# Minibinder against Tsuneonella TonB: mutation log

Target, energy transducer TonB from Tsuneonella (possibly one domain of it): MDTPARRIAGALRDSDYPRAARSARLEGTVVIGFRVRTDGRVDRCNVVKSSGHAIFDDLTCRLFVERYRFQPATDEAGKPVETYLQTDFTWSTRRMR

Starting minibinder, 92 residues: MSEAELAYVNRRAFELYREASRDPAGAEAFLRRLAEELRRRGFEAEVRRKESPEGPSYSLLVRRPGRPGLLFMFYRQADGRYAMDFRPYLPR

## The site

TonB passes energy from the inner membrane to transporters in the outer membrane of Gram-negative bacteria. The starting binder was modelled against two neighboring parts of it: the N-terminal segment around Asp2, Thr3 and Pro4, and the edge formed by Thr83, Tyr84, Leu85 and Gln86, with Thr74 and Val81 close by.

Most of the binder's contacts came from its third and fourth strands. On strand 3, Met73 lay against the target's Asp2, while Tyr75 covered Thr3 and Pro4 and hydrogen-bonded to the backbone of Thr3. On strand 4, Asp85 touched Thr83 and Leu85, Phe86 paired backbone to backbone with Tyr84, and Arg87 reached the backbone of Thr74 while resting on Val81 and Thr83. Lys50, on strand 1, formed a salt bridge with Asp2, and Phe14, on helix 1, sat against Gln86.

The structures here are predicted, and the binding calls were derived from scores on those structures, not from experiments. Whether any of these designs really binds is unknown. In each round, mutations were made on the template, meaning the best design so far; a variant predicted to be better became the next template.

## Round 1: F14W and M84R

With F14W and M84R, predicted binding came out weaker than for the template, which was kept. In the template, the binder's Phe14 rested on the target's Gln86, and Met84 on strand 4 only grazed Leu85. The variant's interface was not predicted with confidence, so neither new contact could be read. Trp is bulkier than Phe, and Arg puts a charge where an apolar side chain had been near Leu85; either may have hurt, and the round can't separate them.

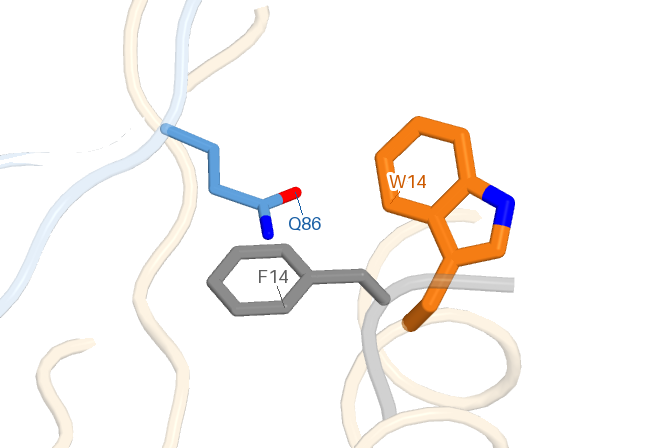
F14W beside the target's Gln86, with the old side chain in gray, the new one in orange and the target in blue. Throughout, dashed lines are the polar contacts of just the one model drawn; the text follows the consensus of the predictions, so the two can differ.

## Round 2: F14H and D85V

By the model's reckoning, the variant with F14H and D85V was a much weaker binder than the template, which stayed in place. Phe14 had its contact with Gln86, and the binder's Asp85 lay against Thr83 and Leu85. Neither replacement could be placed reliably. His keeps a ring but is smaller and more polar than Phe, while Val removes the charge of Asp and is apolar. The loss belongs to the pair, and the contacts don't say which mutation weighed more.

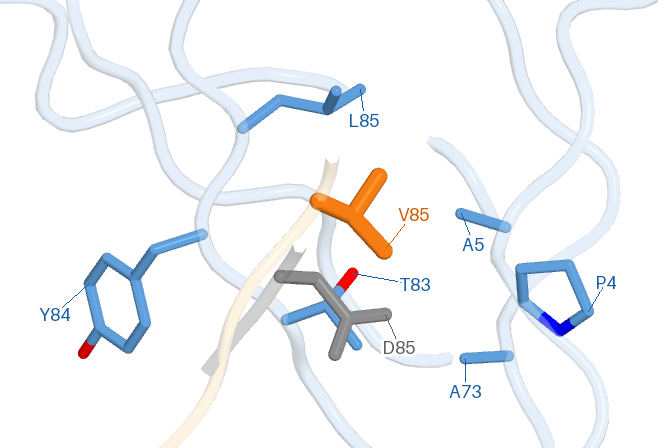
D85V on strand 4, with the target's Pro4, Ala5, Thr83, Tyr84 and Leu85 around it.

## Round 3: M73V and Y75P

M73V and Y75P were evaluated together for their effect on binding to the target, and the predicted call was strongly unfavorable. The template did not change. These neighbors on strand 3 both faced the target's N-terminal segment: Met73 against Asp2, Tyr75 against Thr3 and Pro4. The model gave no trustworthy placement for either new side chain. Pro has no aromatic ring and no hydroxyl, so it could not replace Tyr75's hydrogen bond to the Thr3 backbone. That probably contributed, though M73V may have as well.

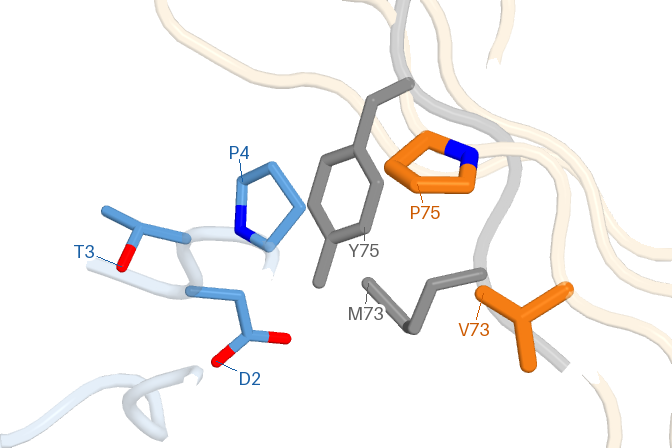
M73V and Y75P facing the target's Asp2, Thr3 and Pro4.

## Round 4: Y75F and A83L

Benchmarked against the template, the variant with Y75F and A83L ranked higher for predicted binding and became the new template. Phe75 gave up Tyr's hydrogen bond to the Thr3 backbone but kept its ring against Thr3 and Pro4, and now touched Asp2 too. At position 83, at the start of strand 4, Ala had made no steady contact; Leu83 reached the target's Pro4. More apolar surface around Pro4 is a likely reason for the gain, but the two mutations were not tested apart.

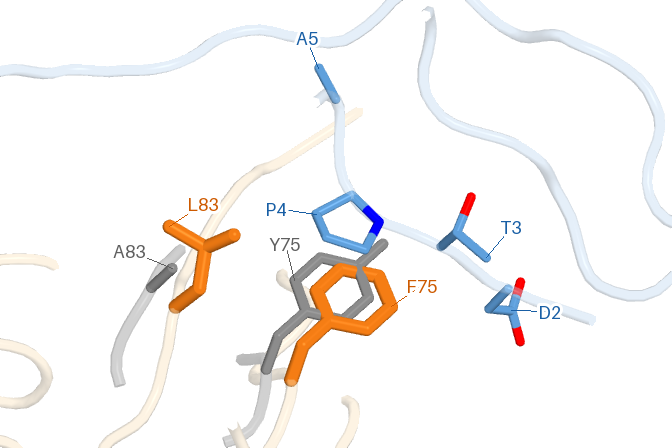
Y75F and A83L around the target's Asp2, Thr3, Pro4 and Ala5.

## Round 5: F86Y

Predicted binding of the minibinder to TonB, given F86Y, rose, and Tyr86 was carried forward. The residue sits on strand 4, where Phe86 had paired with the target's Tyr84 through the backbone and packed on it with its ring. Tyr86 did both as well. Only a hydroxyl was added, and the listed contacts were the same before and after, so they don't explain the improvement.

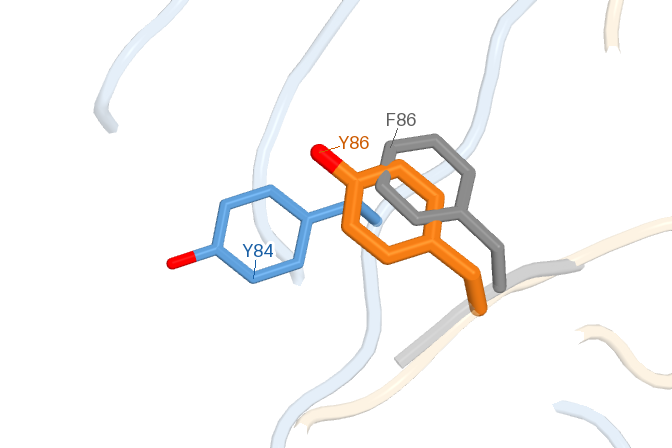
F86Y next to the target's Tyr84.

## Round 6: R87H

With R87H, predicted binding came out far weaker than for the template, so Arg87 stayed. This strand 4 residue had hydrogen-bonded to the backbone of the target's Thr74 and lain along Val81 and Thr83. His87 had no reliable placement. His is shorter than Arg and is often uncharged near neutral pH, so it was probably a poor substitute for a long, charged side chain.

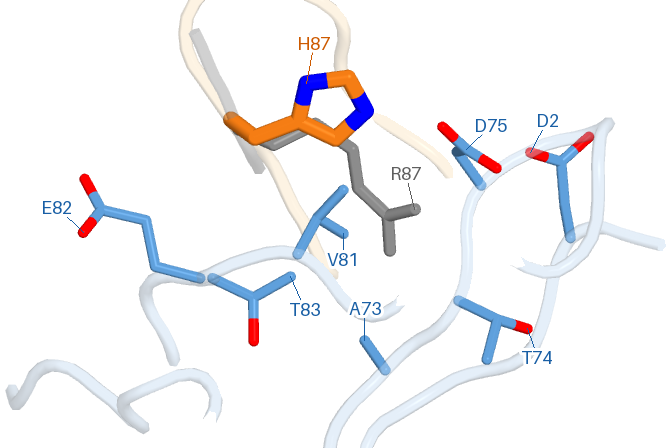
R87H laid onto the earlier design's pose, near the target's Thr74, Val81 and Thr83.

## Round 7: M73N

By the model's reckoning, the M73N variant was a weaker binder than the template, and Met73 was retained. Met73 had packed on the target's Asp2; Asn73 made only slight contact with it. Elsewhere, Phe14 gained a contact with Val31, Asp85 a hydrogen bond to Thr83, and the backbone of Tyr86 a hydrogen bond to Thr83, while Arg87 lost its packing on Thr83. The shorter Asn probably gave up too much contact at Asp2 for those gains to make good.

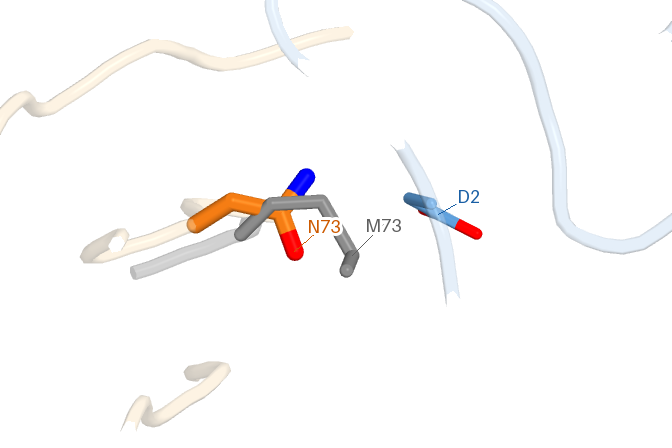
M73N beside the target's Asp2.

## Round 8: R87V

R87V was evaluated for its effect on binding to the target, and the predicted call was strongly unfavorable. The template kept Arg87, with its hydrogen bond to the Thr74 backbone and its packing on Val81 and Thr83. Val87 was not confidently positioned. Val is short and apolar, so its side chain can't form a hydrogen bond like Arg's, which is a plausible reason for the drop.

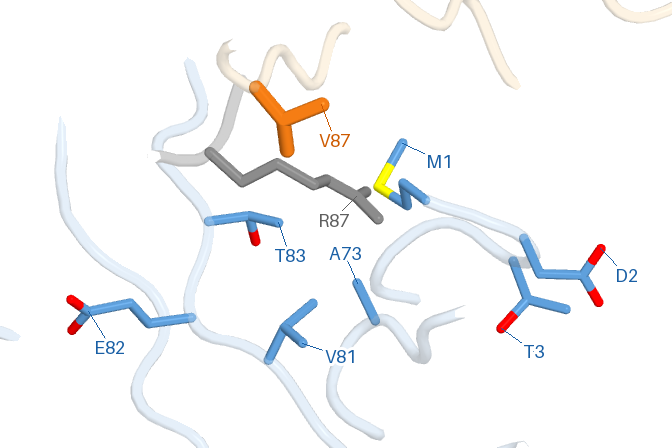
R87V among the target's Asp2, Val81, Glu82 and Thr83.

## Round 9: L83I and R87L

Benchmarked against the template, the variant with L83I and R87L ranked much lower for predicted binding and was dropped. Leu83 had touched the target's Pro4, and Arg87 had held the Thr74 backbone while covering Val81 and Thr83. The model was unsure of both replacements. Leu87 is longer than Val but still lacks Arg's charge and hydrogen-bonding groups, which may account for much of the loss. The share owed to L83I is unknown.

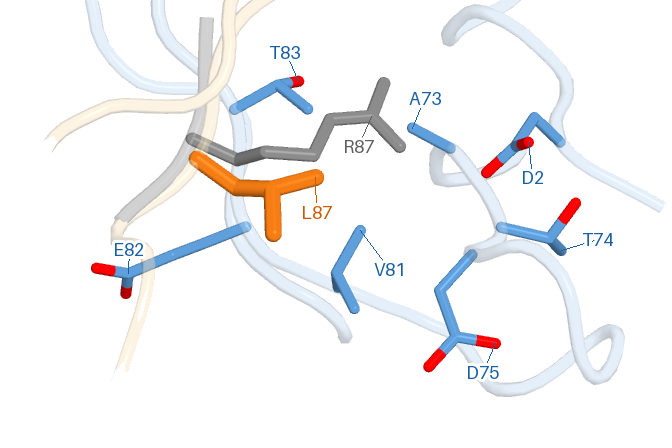
R87L laid onto the earlier design's pose, near the target's Thr74, Val81 and Thr83.

## Round 10: F75E

Predicted binding of the minibinder to TonB, given F75E, dropped sharply, and the template stood. Phe75, on strand 3, had spread over the target's Asp2, Thr3 and Pro4. No dependable position was predicted for Glu75. The mutation swapped an aromatic ring for a negative charge close to the target's own negatively charged Asp2, so repulsion and lost apolar contact both probably counted against it.

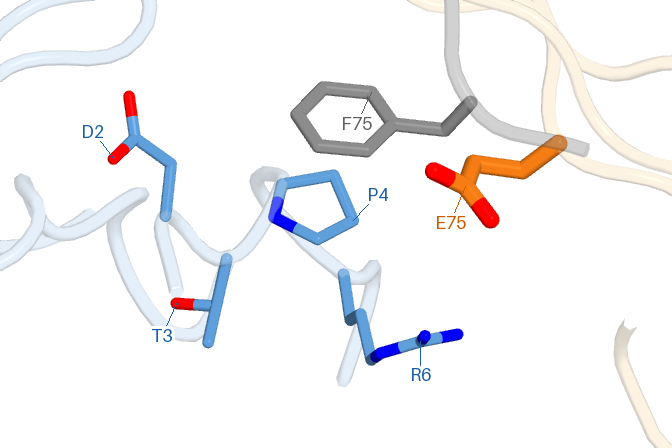
F75E near the target's Asp2, Thr3, Pro4 and Arg6.

## Round 11: R87K

With R87K, predicted binding came out far weaker than for the template, and Arg87 remained. Lys keeps the positive charge, so this was the closest match to Arg tried at the position, yet the model could not settle its pose. Charge alone was apparently not enough. Arg's larger head group can form more hydrogen bonds than the amine of Lys, which may be why the contacts with Thr74, Val81 and Thr83 depended on it.

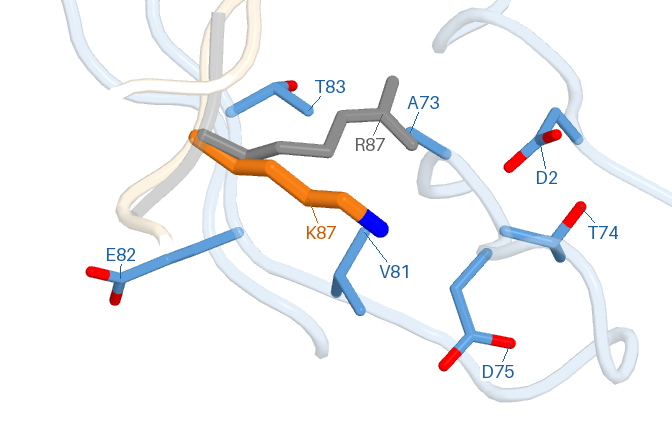
R87K laid onto the earlier design's pose, near the target's Thr74, Val81 and Thr83.

## Round 12: F75S and P88R

By the model's reckoning, the variant with F75S and P88R was a much weaker binder than the template, which was left as it was. Phe75 had covered Asp2, Thr3 and Pro4, while Pro88, late in strand 4, just brushed the target's Glu82. Neither new residue was placed with confidence. Ser is small and polar and can't replace the apolar surface of a Phe ring, a likely cause of the loss, though P88R can't be cleared.

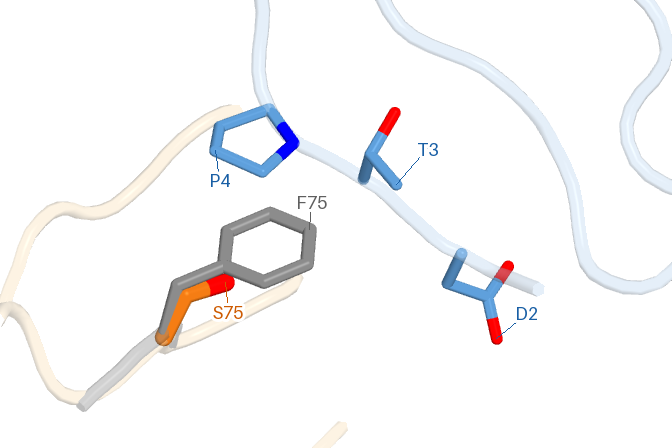
F75S laid onto the earlier design's pose, over the target's Asp2, Thr3 and Pro4.

## Round 13: F75I

F75I was evaluated for its effect on binding to the target, and the predicted call was strongly unfavorable. Phe75 was kept. Ile is apolar like Phe, but it is smaller and has no ring, and its position against Asp2, Thr3 and Pro4 could not be predicted with confidence. The result suggests that this spot needs a flat aromatic group, not just any greasy side chain.

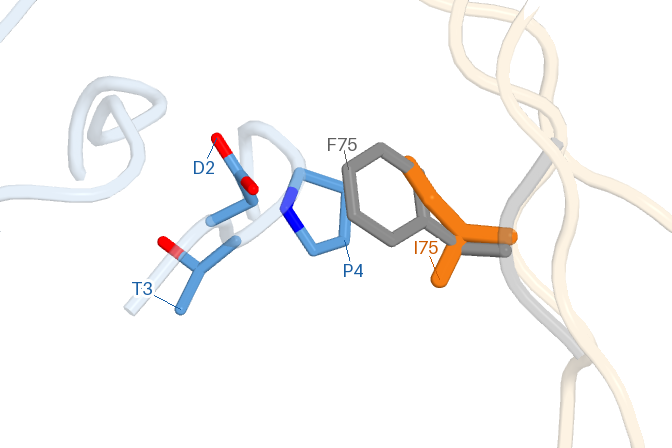
F75I laid onto the earlier design's pose, over the target's Asp2, Thr3 and Pro4.

## Round 14: M73N and D85M

Benchmarked against the template, the variant with M73N and D85M ranked far higher for predicted binding and became the new template. Asn73 now packed on the target's Met1 and Asp2 and hydrogen-bonded to both the side chain and the backbone of Asp2. Met85 kept Asp85's contacts with Thr83 and Leu85 and added Pro4 and Ala5.

The surroundings shifted too. Arg48 formed a salt bridge with Glu76, and Lys50 and Ser57 packed on Met1. In exchange, Lys50 lost its salt bridge with Asp2, Leu83 its contact with Pro4, and Arg87 its hydrogen bond to the Thr74 backbone. Long, apolar Met probably suited the surface around Pro4 and Leu85 better than charged Asp. M73N alone had been predicted to weaken binding, so the gain depended on D85M or on the combination; D85M was not tried alone.

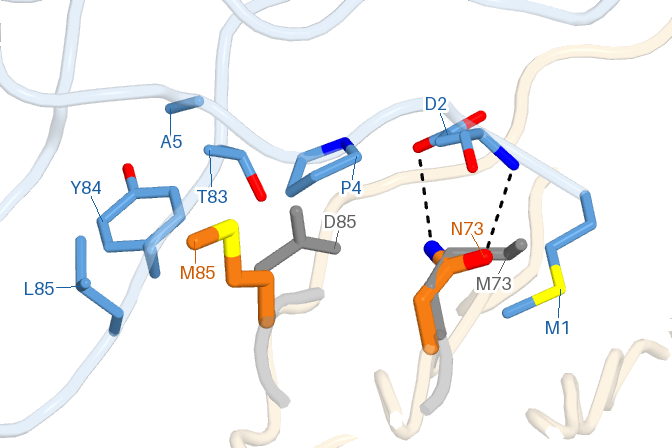
M73N and D85M among the target's Met1, Asp2, Pro4, Ala5, Thr83 and Leu85.

## Round 15: Y58F and R76P

Predicted binding of the minibinder to TonB, given Y58F and R76P, dropped, and neither mutation was kept. Tyr58, on strand 2, had only light contact with the target's Met1, and Phe58 was no different. Position 76, on strand 3, had no steady contact before or after. The losses came next door, where Asn73 and Phe75 no longer packed on Met1. Pro lacks the backbone NH that strands use for pairing, so R76P may have disturbed strand 3, but the round doesn't isolate it.

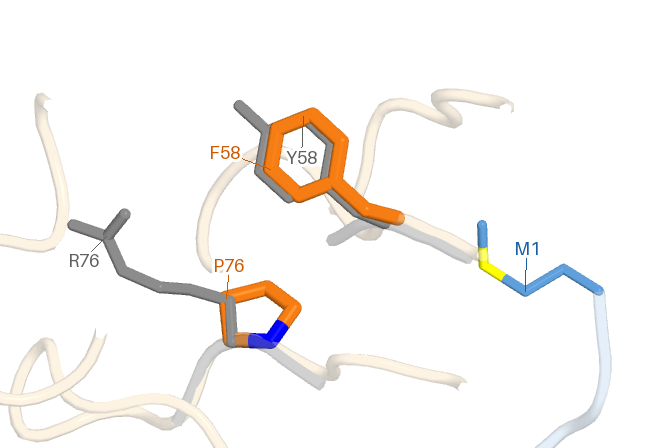
Y58F and R76P, with the target's Met1.

## Round 16: F14A

With F14A, predicted binding came out far weaker than for the template, which kept Phe14. Phe14 had packed on the target's Gln86 from helix 1, and Ala14 made no steady contact with the target at all. Ala has only a methyl group for a side chain, so the loss most likely reflects the missing ring.

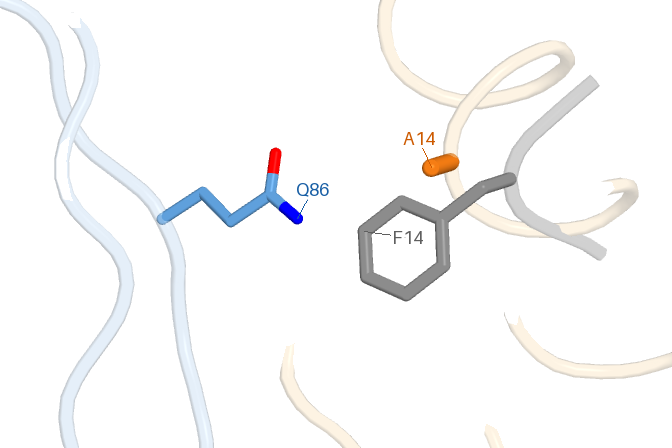
F14A beside the target's Gln86.

## The final design

The best design overall was the template from round 14. It carries M73N, Y75F, A83L, D85M and F86Y, and is predicted to bind far more strongly than the starting design, with a confidently modelled interface. In that model, the binder's Arg87 forms a salt bridge with the target's Asp2 and packs on Val81.

Final minibinder: MSEAELAYVNRRAFELYREASRDPAGAEAFLRRLAEELRRRGFEAEVRRKESPEGPSYSLLVRRPGRPGLLFNFFRQADGRYLMMYRPYLPR

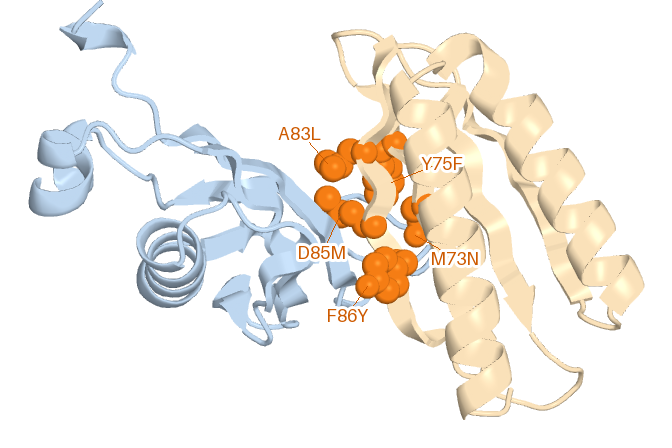
The whole final complex, with the target in pale blue, the binder in pale orange and the side chains that differ from the start as orange spheres.

## What this target wants from a binder

The predictions favor a binder that covers the target's N-terminal segment, Met1 to Ala5, while pairing with the edge at Thr83 and Tyr84.

Position 75 needs an aromatic ring over Asp2, Thr3 and Pro4. Phe did best there, though it arrived together with A83L. Glu and Ile were each predicted to be far worse alone, and Ser and Pro did just as badly in pairs. Position 87 needs Arg: His, Val and even Lys each cost a great deal, as did Leu alongside L83I. Position 14 favors Phe against Gln86. Ala was clearly poor there, while Trp and His also lost, but in company with other mutations.

Position 86 favors Tyr over Phe, for reasons the contacts don't show. At 85, a long apolar Met looks promising near Pro4 and Leu85, whereas Val failed in a pair. Asn at 73 depends on its setting: it was predicted to hurt beside Asp85 and appeared in the best design beside Met85, so the two are best treated as a unit. Leu83 came in with a winning pair, but its own contribution is unproven.

What to avoid, on these predictions, is a negative charge or a small side chain at 75, any replacement of Arg87, and trimming Phe14. Pro within strand 3 is also a risk, since both pairs that included it lost.